Mutating a nanobody against the repressor YvoA

The target is the HTH-type transcriptional repressor YvoA from Actinomycetes.

Target sequence: MHSDDVDYESPLPPYRQIADVIIGEIERGELSPNRPIPSEATMIQRWGGARTARRAVRYLRDHGYVYTIPQRGTYVADCSEADED

Starting nanobody, numbered sequentially along its chain: QVQLVESGGSLVQPGGSLRLSCAASGRTDSIIAVGWFRQAPGKEREFVAAIRWVVGSTNYADSAKGRFTLSRDNTKNTVYLQMNSLKPDDTAVYYCAAQVLFRRLSKESNYDYWGQGTQVTVSS

Structure prediction before any mutation:
Amino acid sequence: MHSDDVDYESPLPPYRQIADVIIGEIERGELSPNRPIPSEATMIQRWGGARTARRAVRYLRDHGYVYTIPQRGTYVADCSEADED
Amino acid sequence: QVQLVESGGSLVQPGGSLRLSCAASGRTDSIIAVGWFRQAPGKEREFVAAIRWVVGSTNYADSAKGRFTLSRDNTKNTVYLQMNSLKPDDTAVYYCAAQVLFRRLSKESNYDYWGQGTQVTVSS
């Protein structure tokens, strides 16, 4: 089973598992700074549930992983400076 | 809202090993990274190592690379710093700290919650 699927036997809520997939993509550089994250429609098709997708995006925003430009979309936050100076 | 408690600090001989623990409680679901910093007498507090919560990726200061290993216990809200090949220069109070916003790991001003510290002394 691909690790990106929601595990309904996990104590981690579905929205958090979805958020963690996107966080992993951001931290690994698969989603680049200032580029869009998958649309809500794409997230719903991939993981199901509009409410769950919205909660996942809210979690990402609340923790600074993404930012939203009204009428444009939701984008990866820029934290590209080296962590080890 | 997040409490951090370090433990495991001790007196050890040069070349010895020590494992520090950082136990998190409270709103632990908000933690996205945990870092270790240390402060030796008369010096400014400095970055040692940090781990990102989700991916588990780690970053180490040059002084720690090859000797220190961070890990996370997935069944607990606990981070461990395994310290090997300890030197007198490693003597310091070690602090764990948590980020709740996605920011650079090595900058202490980016950490929102701090523990009280645990003393590590490396001496003959």

All structures and outcomes here are computed predictions, with no experiment behind them.

Step 1. V55L in CDR2 and L101I in CDR3 give a poorer predicted binder than the starting design, which remains the parent. In the parent, Val55 rests against the target's Glu27 and Leu101 against its His63. The variant cannot be placed reliably, so its contacts offer no explanation.

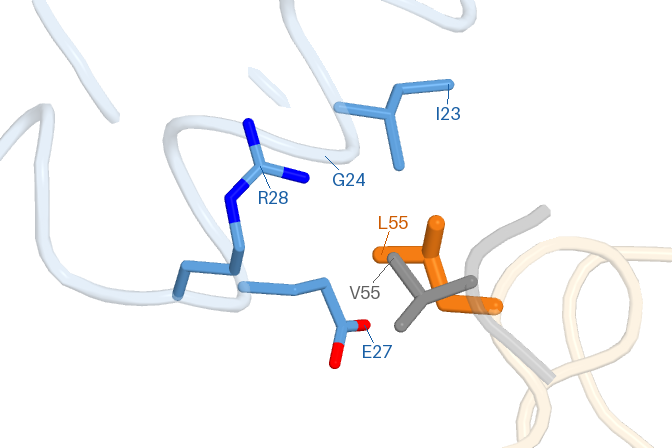
V55L beside target Ile23, Gly24, Glu27 and Arg28, with the old side chain gray, the new one orange and target residues blue. Dashes in these pictures mark polar contacts in a single prediction; the text goes by what most predictions agree on, which may be fewer bonds.

Step 2. With F102L and R104N in CDR3, the nanobody is a poorer predicted binder, and both are dropped. Phe102 lies against target Ile26, Glu27, Tyr65 and Cys79, while Arg104 leans on target Glu81. Shortening both might loosen the loop's hold, but no dependable pose is available to check this.

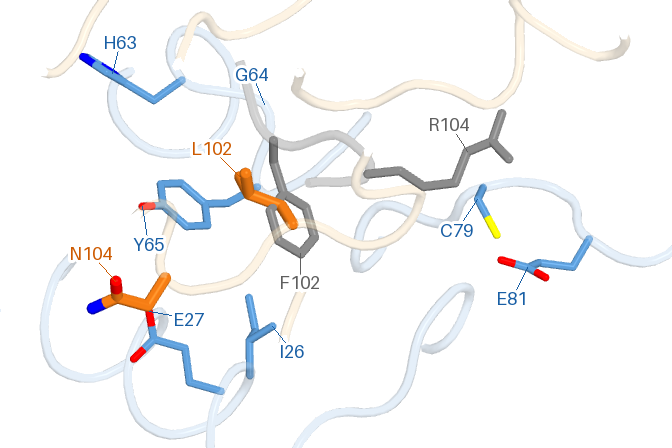
F102L and R104N near target Ile26, Glu27, His63, Tyr65, Cys79 and Glu81.

Step 3. Pairing V55T with L101I makes a better predicted binder, the new parent. Threonine keeps valine's packing on target Glu27 and adds a hydrogen bond to it. Ile101 meets target His63 as leucine did, although Asp29 in CDR1 loses its backbone bond to target Tyr59. Since step 1 also carried L101I, the difference between these variants lies at position 55, where a small polar group seems to suit the neighboring carboxylate.

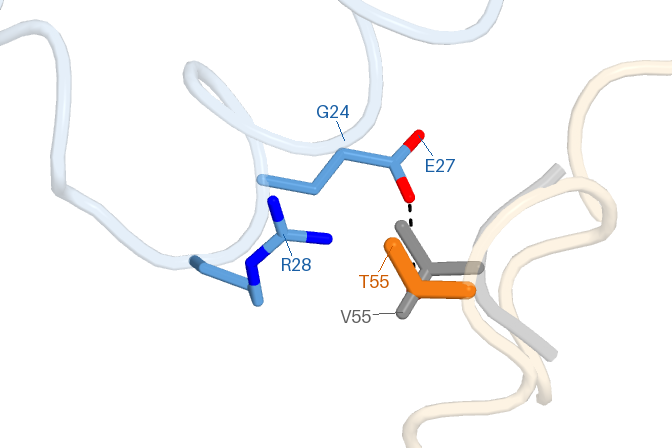
V55T with target Gly24, Glu27 and Arg28.

Step 4. I32V in CDR1 and R104K yield a better predicted binder, and both are carried forward. Val32 packs on target His63 and Tyr65 just as isoleucine did. Arg104 only grazes target Cys79 in this parent, whereas Lys104 lies along target Glu81 and Glu84, forming a salt bridge with the latter. The binder's Asp29 also regains its bond to target Tyr59. The charge pair plausibly helps, though either mutation could be responsible.

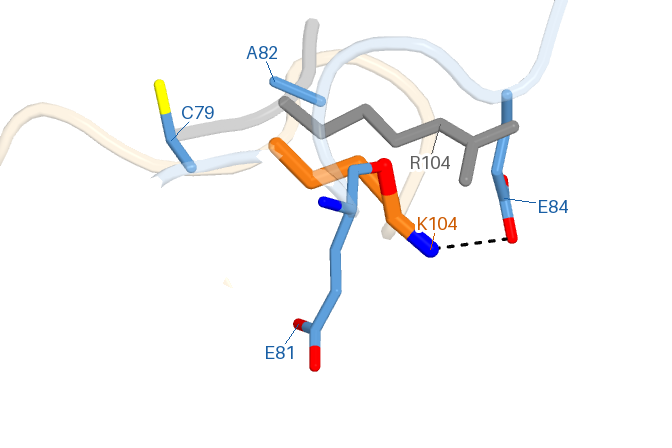
R104K with target Cys79, Glu81, Ala82 and Glu84.

Step 5. The combination of V32W, T55H and K104N is a far poorer predicted binder and is discarded. It puts rings where small side chains meet the target's His63, Tyr65 and Glu27, and removes the charge that pairs with its Glu84. Crowding and lost attraction are both possible, but the variant has no reliable pose.

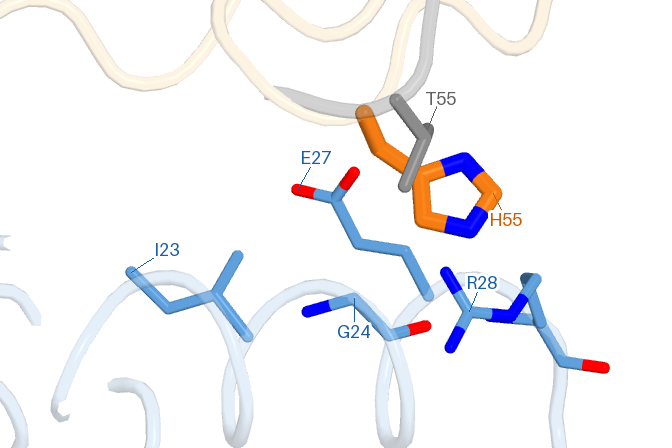
T55H, laid onto the parent's pose, beside target Ile23, Gly24, Glu27 and Arg28.

Step 6. D29E, V32N and R52I also produce a far poorer predicted binder, leaving the parent unchanged. Asp29 bonds through its backbone to target Arg16 and Tyr59, Val32 sits against the target's His63 and Tyr65 rings, and Arg52 in CDR2 lies on target Glu27. Making position 32 polar and position 52 uncharged may mismatch those partners, though the variant's placement is too uncertain to tell.

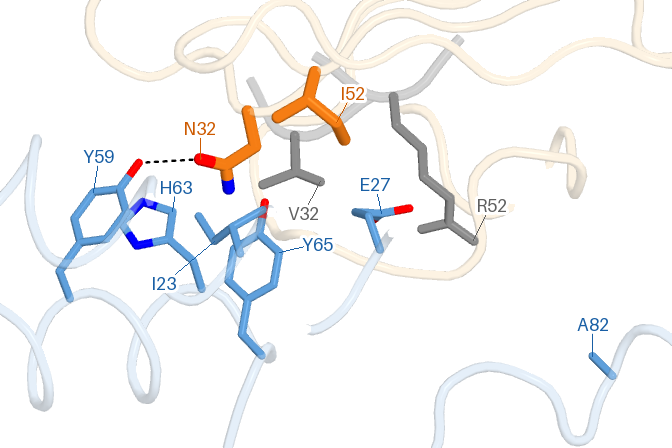
V32N and R52I near target Ile23, Glu27, Tyr59, His63, Tyr65 and Ala82.

Step 7. A better predicted binder comes from F102L, K107R and D112N, all in CDR3, and it becomes the parent. Leu102 keeps the backbone hydrogen bond with target His63 and the packing on Tyr65 and Cys79, but gives up Ile26 and Glu27. The binder's Arg52 now forms a salt bridge with that Glu27, perhaps because the ring is gone, while Ile101 loosens from target His63. Arg107 just brushes target Glu84, and position 112 still has no lasting contact. Leucine is evidently acceptable here, so step 2 may reflect R104N or the different parent.

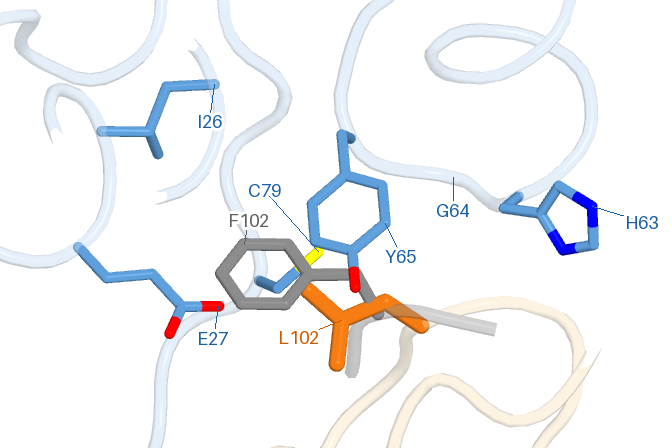
F102L among target Ile26, Glu27, His63, Gly64, Tyr65 and Cys79.

Step 8. V32I alone gives a far poorer predicted binder, so valine stays. Both residues pack on target His63 and Tyr65, and the one loss is in CDR3, where the backbone of Leu105 no longer bonds to target Glu81. The contacts hardly explain so large an effect, but the extra methyl group may disturb how the loops settle.

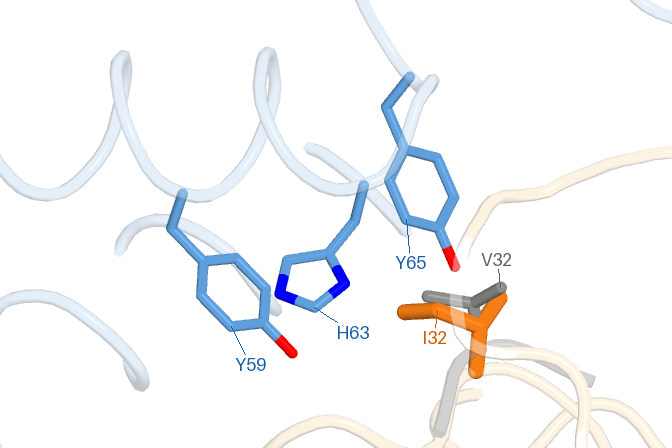
V32I with target Tyr59, His63 and Tyr65.

Step 9. Mutating CDR3 with V100A, I101D and S106G leaves a far poorer predicted binder, which is set aside. The backbone of Val100 bonds to target His63, Ile101 skims target Asp62, His63 and Gly64, and Ser106 barely reaches target Glu81. A carboxylate near Asp62 could be repelled, and glycine could slacken the loop, but without a credible pose these remain guesses.

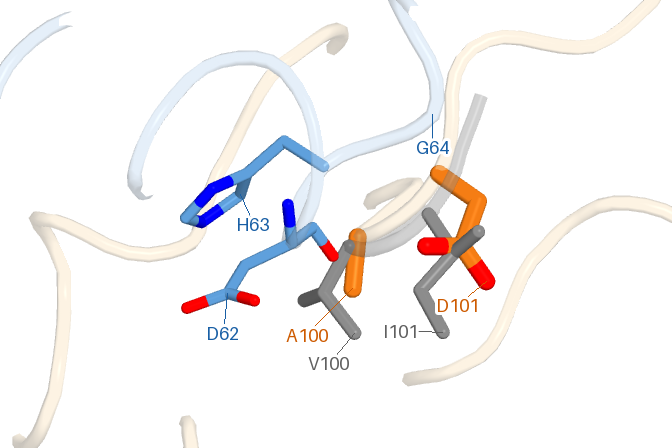
I101D and V100A beside target Asp62, His63 and Gly64.

Step 10. On its own, T55I makes a far poorer predicted binder, and threonine is retained. Isoleucine still packs on target Glu27 but has no hydroxyl to hydrogen-bond with it. The binder's Leu105 also loses its backbone bond to target Glu81. Together with steps 1 and 3, this suggests that position 55 benefits from a compact hydrogen-bond donor more than from added hydrocarbon.

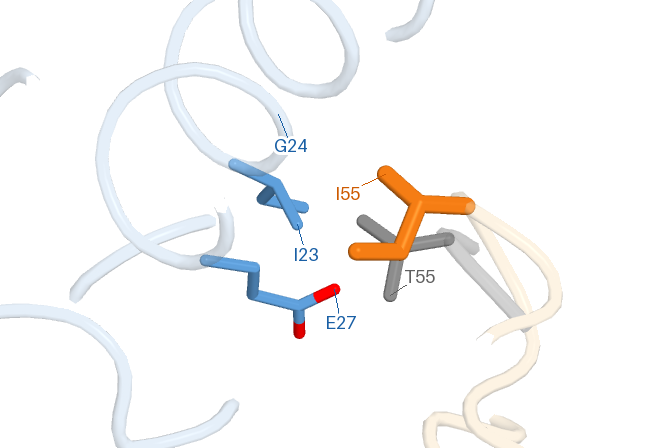
T55I with target Ile23, Gly24 and Glu27.

Step 11. The variant with R103L and K104N is a poorer predicted binder and is not kept. Position 103 touches the target only lightly either way. Lys104 packs on target Glu81 and bonds to the backbone of Ala82, whereas asparagine makes only glancing contacts, and the bond from Leu105 to target Glu81 disappears. Removing two positive charges beside the target's acidic C-terminal tail probably contributes.

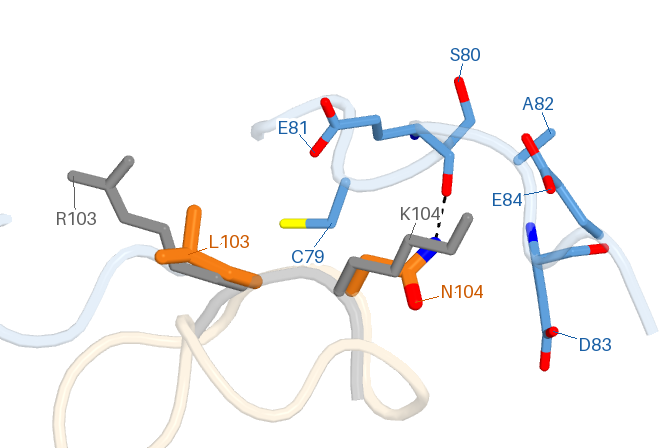
K104N and R103L along target residues Cys79 to Glu84.

Step 12. S30D in CDR1 gives a better predicted binder and joins the parent. Serine and aspartate both merely graze target His63, and neighboring Asp29 loses its backbone bond to target Arg16. The gain belongs to this single mutation, but the contacts do not account for it.

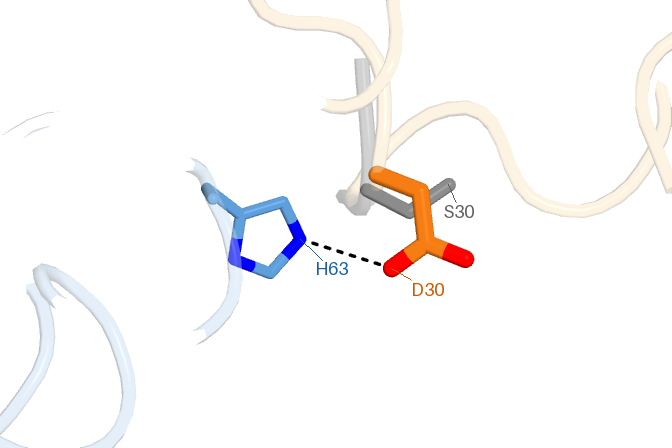
S30D next to target His63.

Step 13. Introducing L102G, R107P and S109E results in a far poorer predicted binder, so the parent stands. Glycine removes the side chain that packs on target Tyr65 and Cys79. Proline takes away a charge near target Glu84 and constrains the backbone, while Ser109 has no steady contact to lose. Lost packing or a distorted CDR3 could be the cause, but no trustworthy pose emerges.

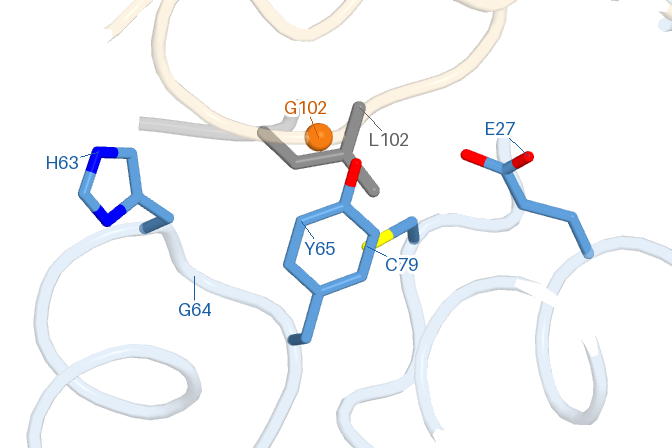
L102G with target Glu27, His63, Gly64, Tyr65 and Cys79.

Step 14. Together, S106R, E108Q and S109E make a better predicted binder, which takes over as parent. Ser106 has no steady partner, but Arg106 reaches target Asp85 in a salt bridge. Positions 108 and 109 remain without lasting contacts. Elsewhere, Asp29 recovers its bond to target Arg16, Asp30 packs on target His63, and Arg52 bonds to the backbone of target Cys79. Another positive charge facing the acidic tail is a likely contributor, though it is not tested separately.

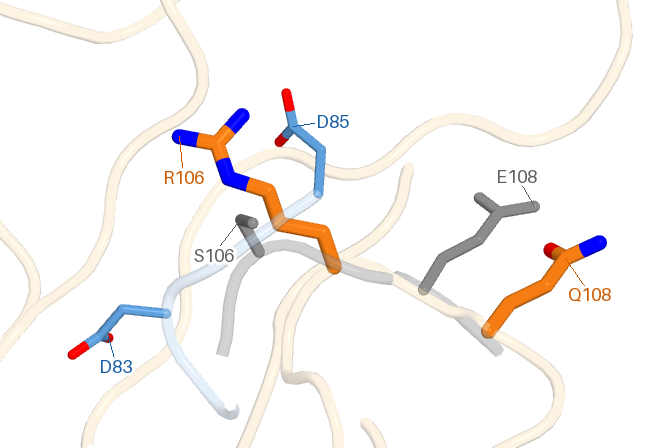
S106R and E108Q near target Asp83 and Asp85.

Step 15. V32Q with R52K is a far poorer predicted binder, and neither is adopted. Gln32 keeps valine's packing and adds hydrogen bonds to target Tyr59, His63 and Tyr65. Lys52 preserves the salt bridge to target Glu27 but lacks arginine's links to Asp83 and Cys79. The binder's Thr55 and Asn59 lose their hydrogen bonds to target Glu27 and Asp83, respectively, while Lys104 gains a salt bridge to target Glu84. The new bonds apparently cannot offset a weakened CDR2 network, and glutamine's size may also matter.

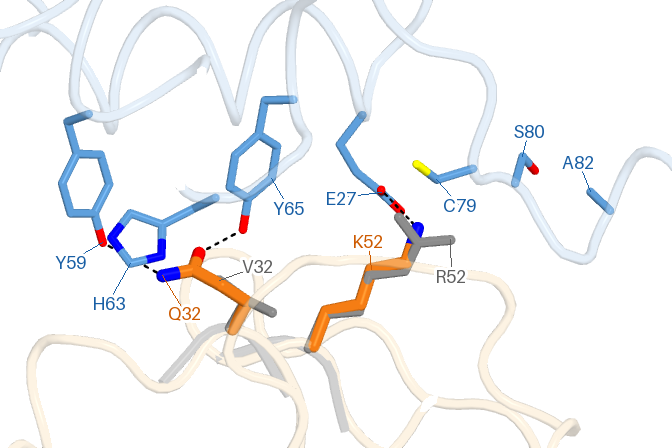
V32Q and R52K among target Glu27, Tyr59, His63, Tyr65, Cys79, Ser80 and Ala82.

Step 16. L102Y and K104R give a poorer predicted binder, and the parent is kept. The pose shifts, with Tyr102 reaching target Ile26 and Glu27 much as phenylalanine did. Arg104 trades lysine's contacts with target Glu84 and Asp85 for a salt bridge to Asp83. The binder's Asp30 swaps packing on target His63 for a hydrogen bond, and Ile101 settles against that histidine. Arg52 loses its salt bridge to target Glu27 and its bond to Cys79, suggesting again that a ring at 102 competes with it.

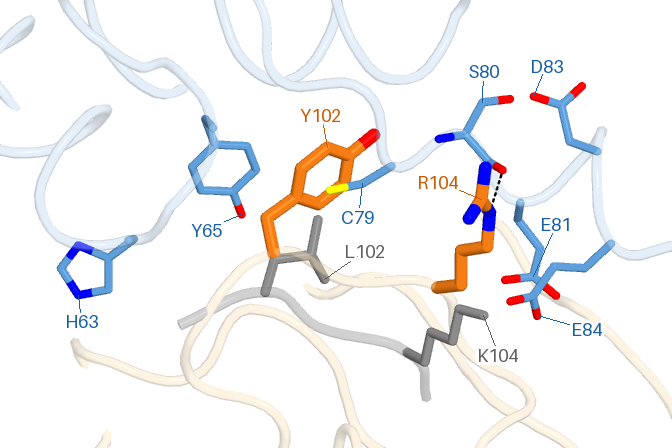
L102Y and K104R with target His63, Tyr65, Cys79, Ser80, Glu81, Asp83 and Glu84.

The best design comes from step 14. It is a far better predicted binder than the start, with a confidently modelled interface, and carries S30D, I32V, V55T, L101I, F102L, R104K, S106R, K107R, E108Q, S109E and D112N.

Final sequence: QVQLVESGGSLVQPGGSLRLSCAASGRTDDIVAVGWFRQAPGKEREFVAAIRWVTGSTNYADSAKGRFTLSRDNTKNTVYLQMNSLKPDDTAVYYCAAQVILRKLRRQENYNYWGQGTQVTVSS

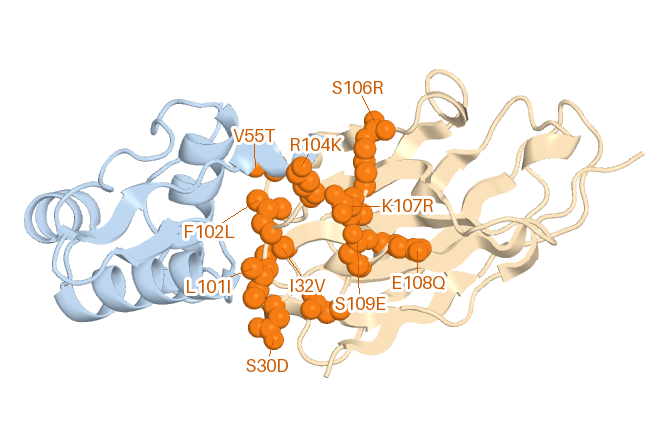
The final complex, with the target pale blue, the nanobody pale orange and side chains that differ from the start as orange spheres.

Against the target's His63, Tyr65 and Cys79, the predictions favor modest nonpolar side chains: valine at binder position 32 and leucine at 102, with Asp30 alongside. Binder backbone bonds anchor this region, from positions 100 and 102 to target His63 and from 29 to target Arg16 and Tyr59. The binder's Val54 covers target Asp20 and Ile23.

At the target's acidic sites, they favor hydrogen-bond donors and positive charge. Binder position 55 is best served by threonine facing Glu27, and 52 by an arginine linking Glu27 with the tail. The binder's Lys104 and Arg106 engage the tail's Glu84 and Asp85, supported by Asn59 at target Asp83 and Leu105 at target Ala82.

The clearest things to avoid in the binder are isoleucine at 32 or 55, each tested alone. Evidence from combined mutations also argues against larger or polar residues at 32, replacing Arg52, glycine or tyrosine at 102, and asparagine at 104.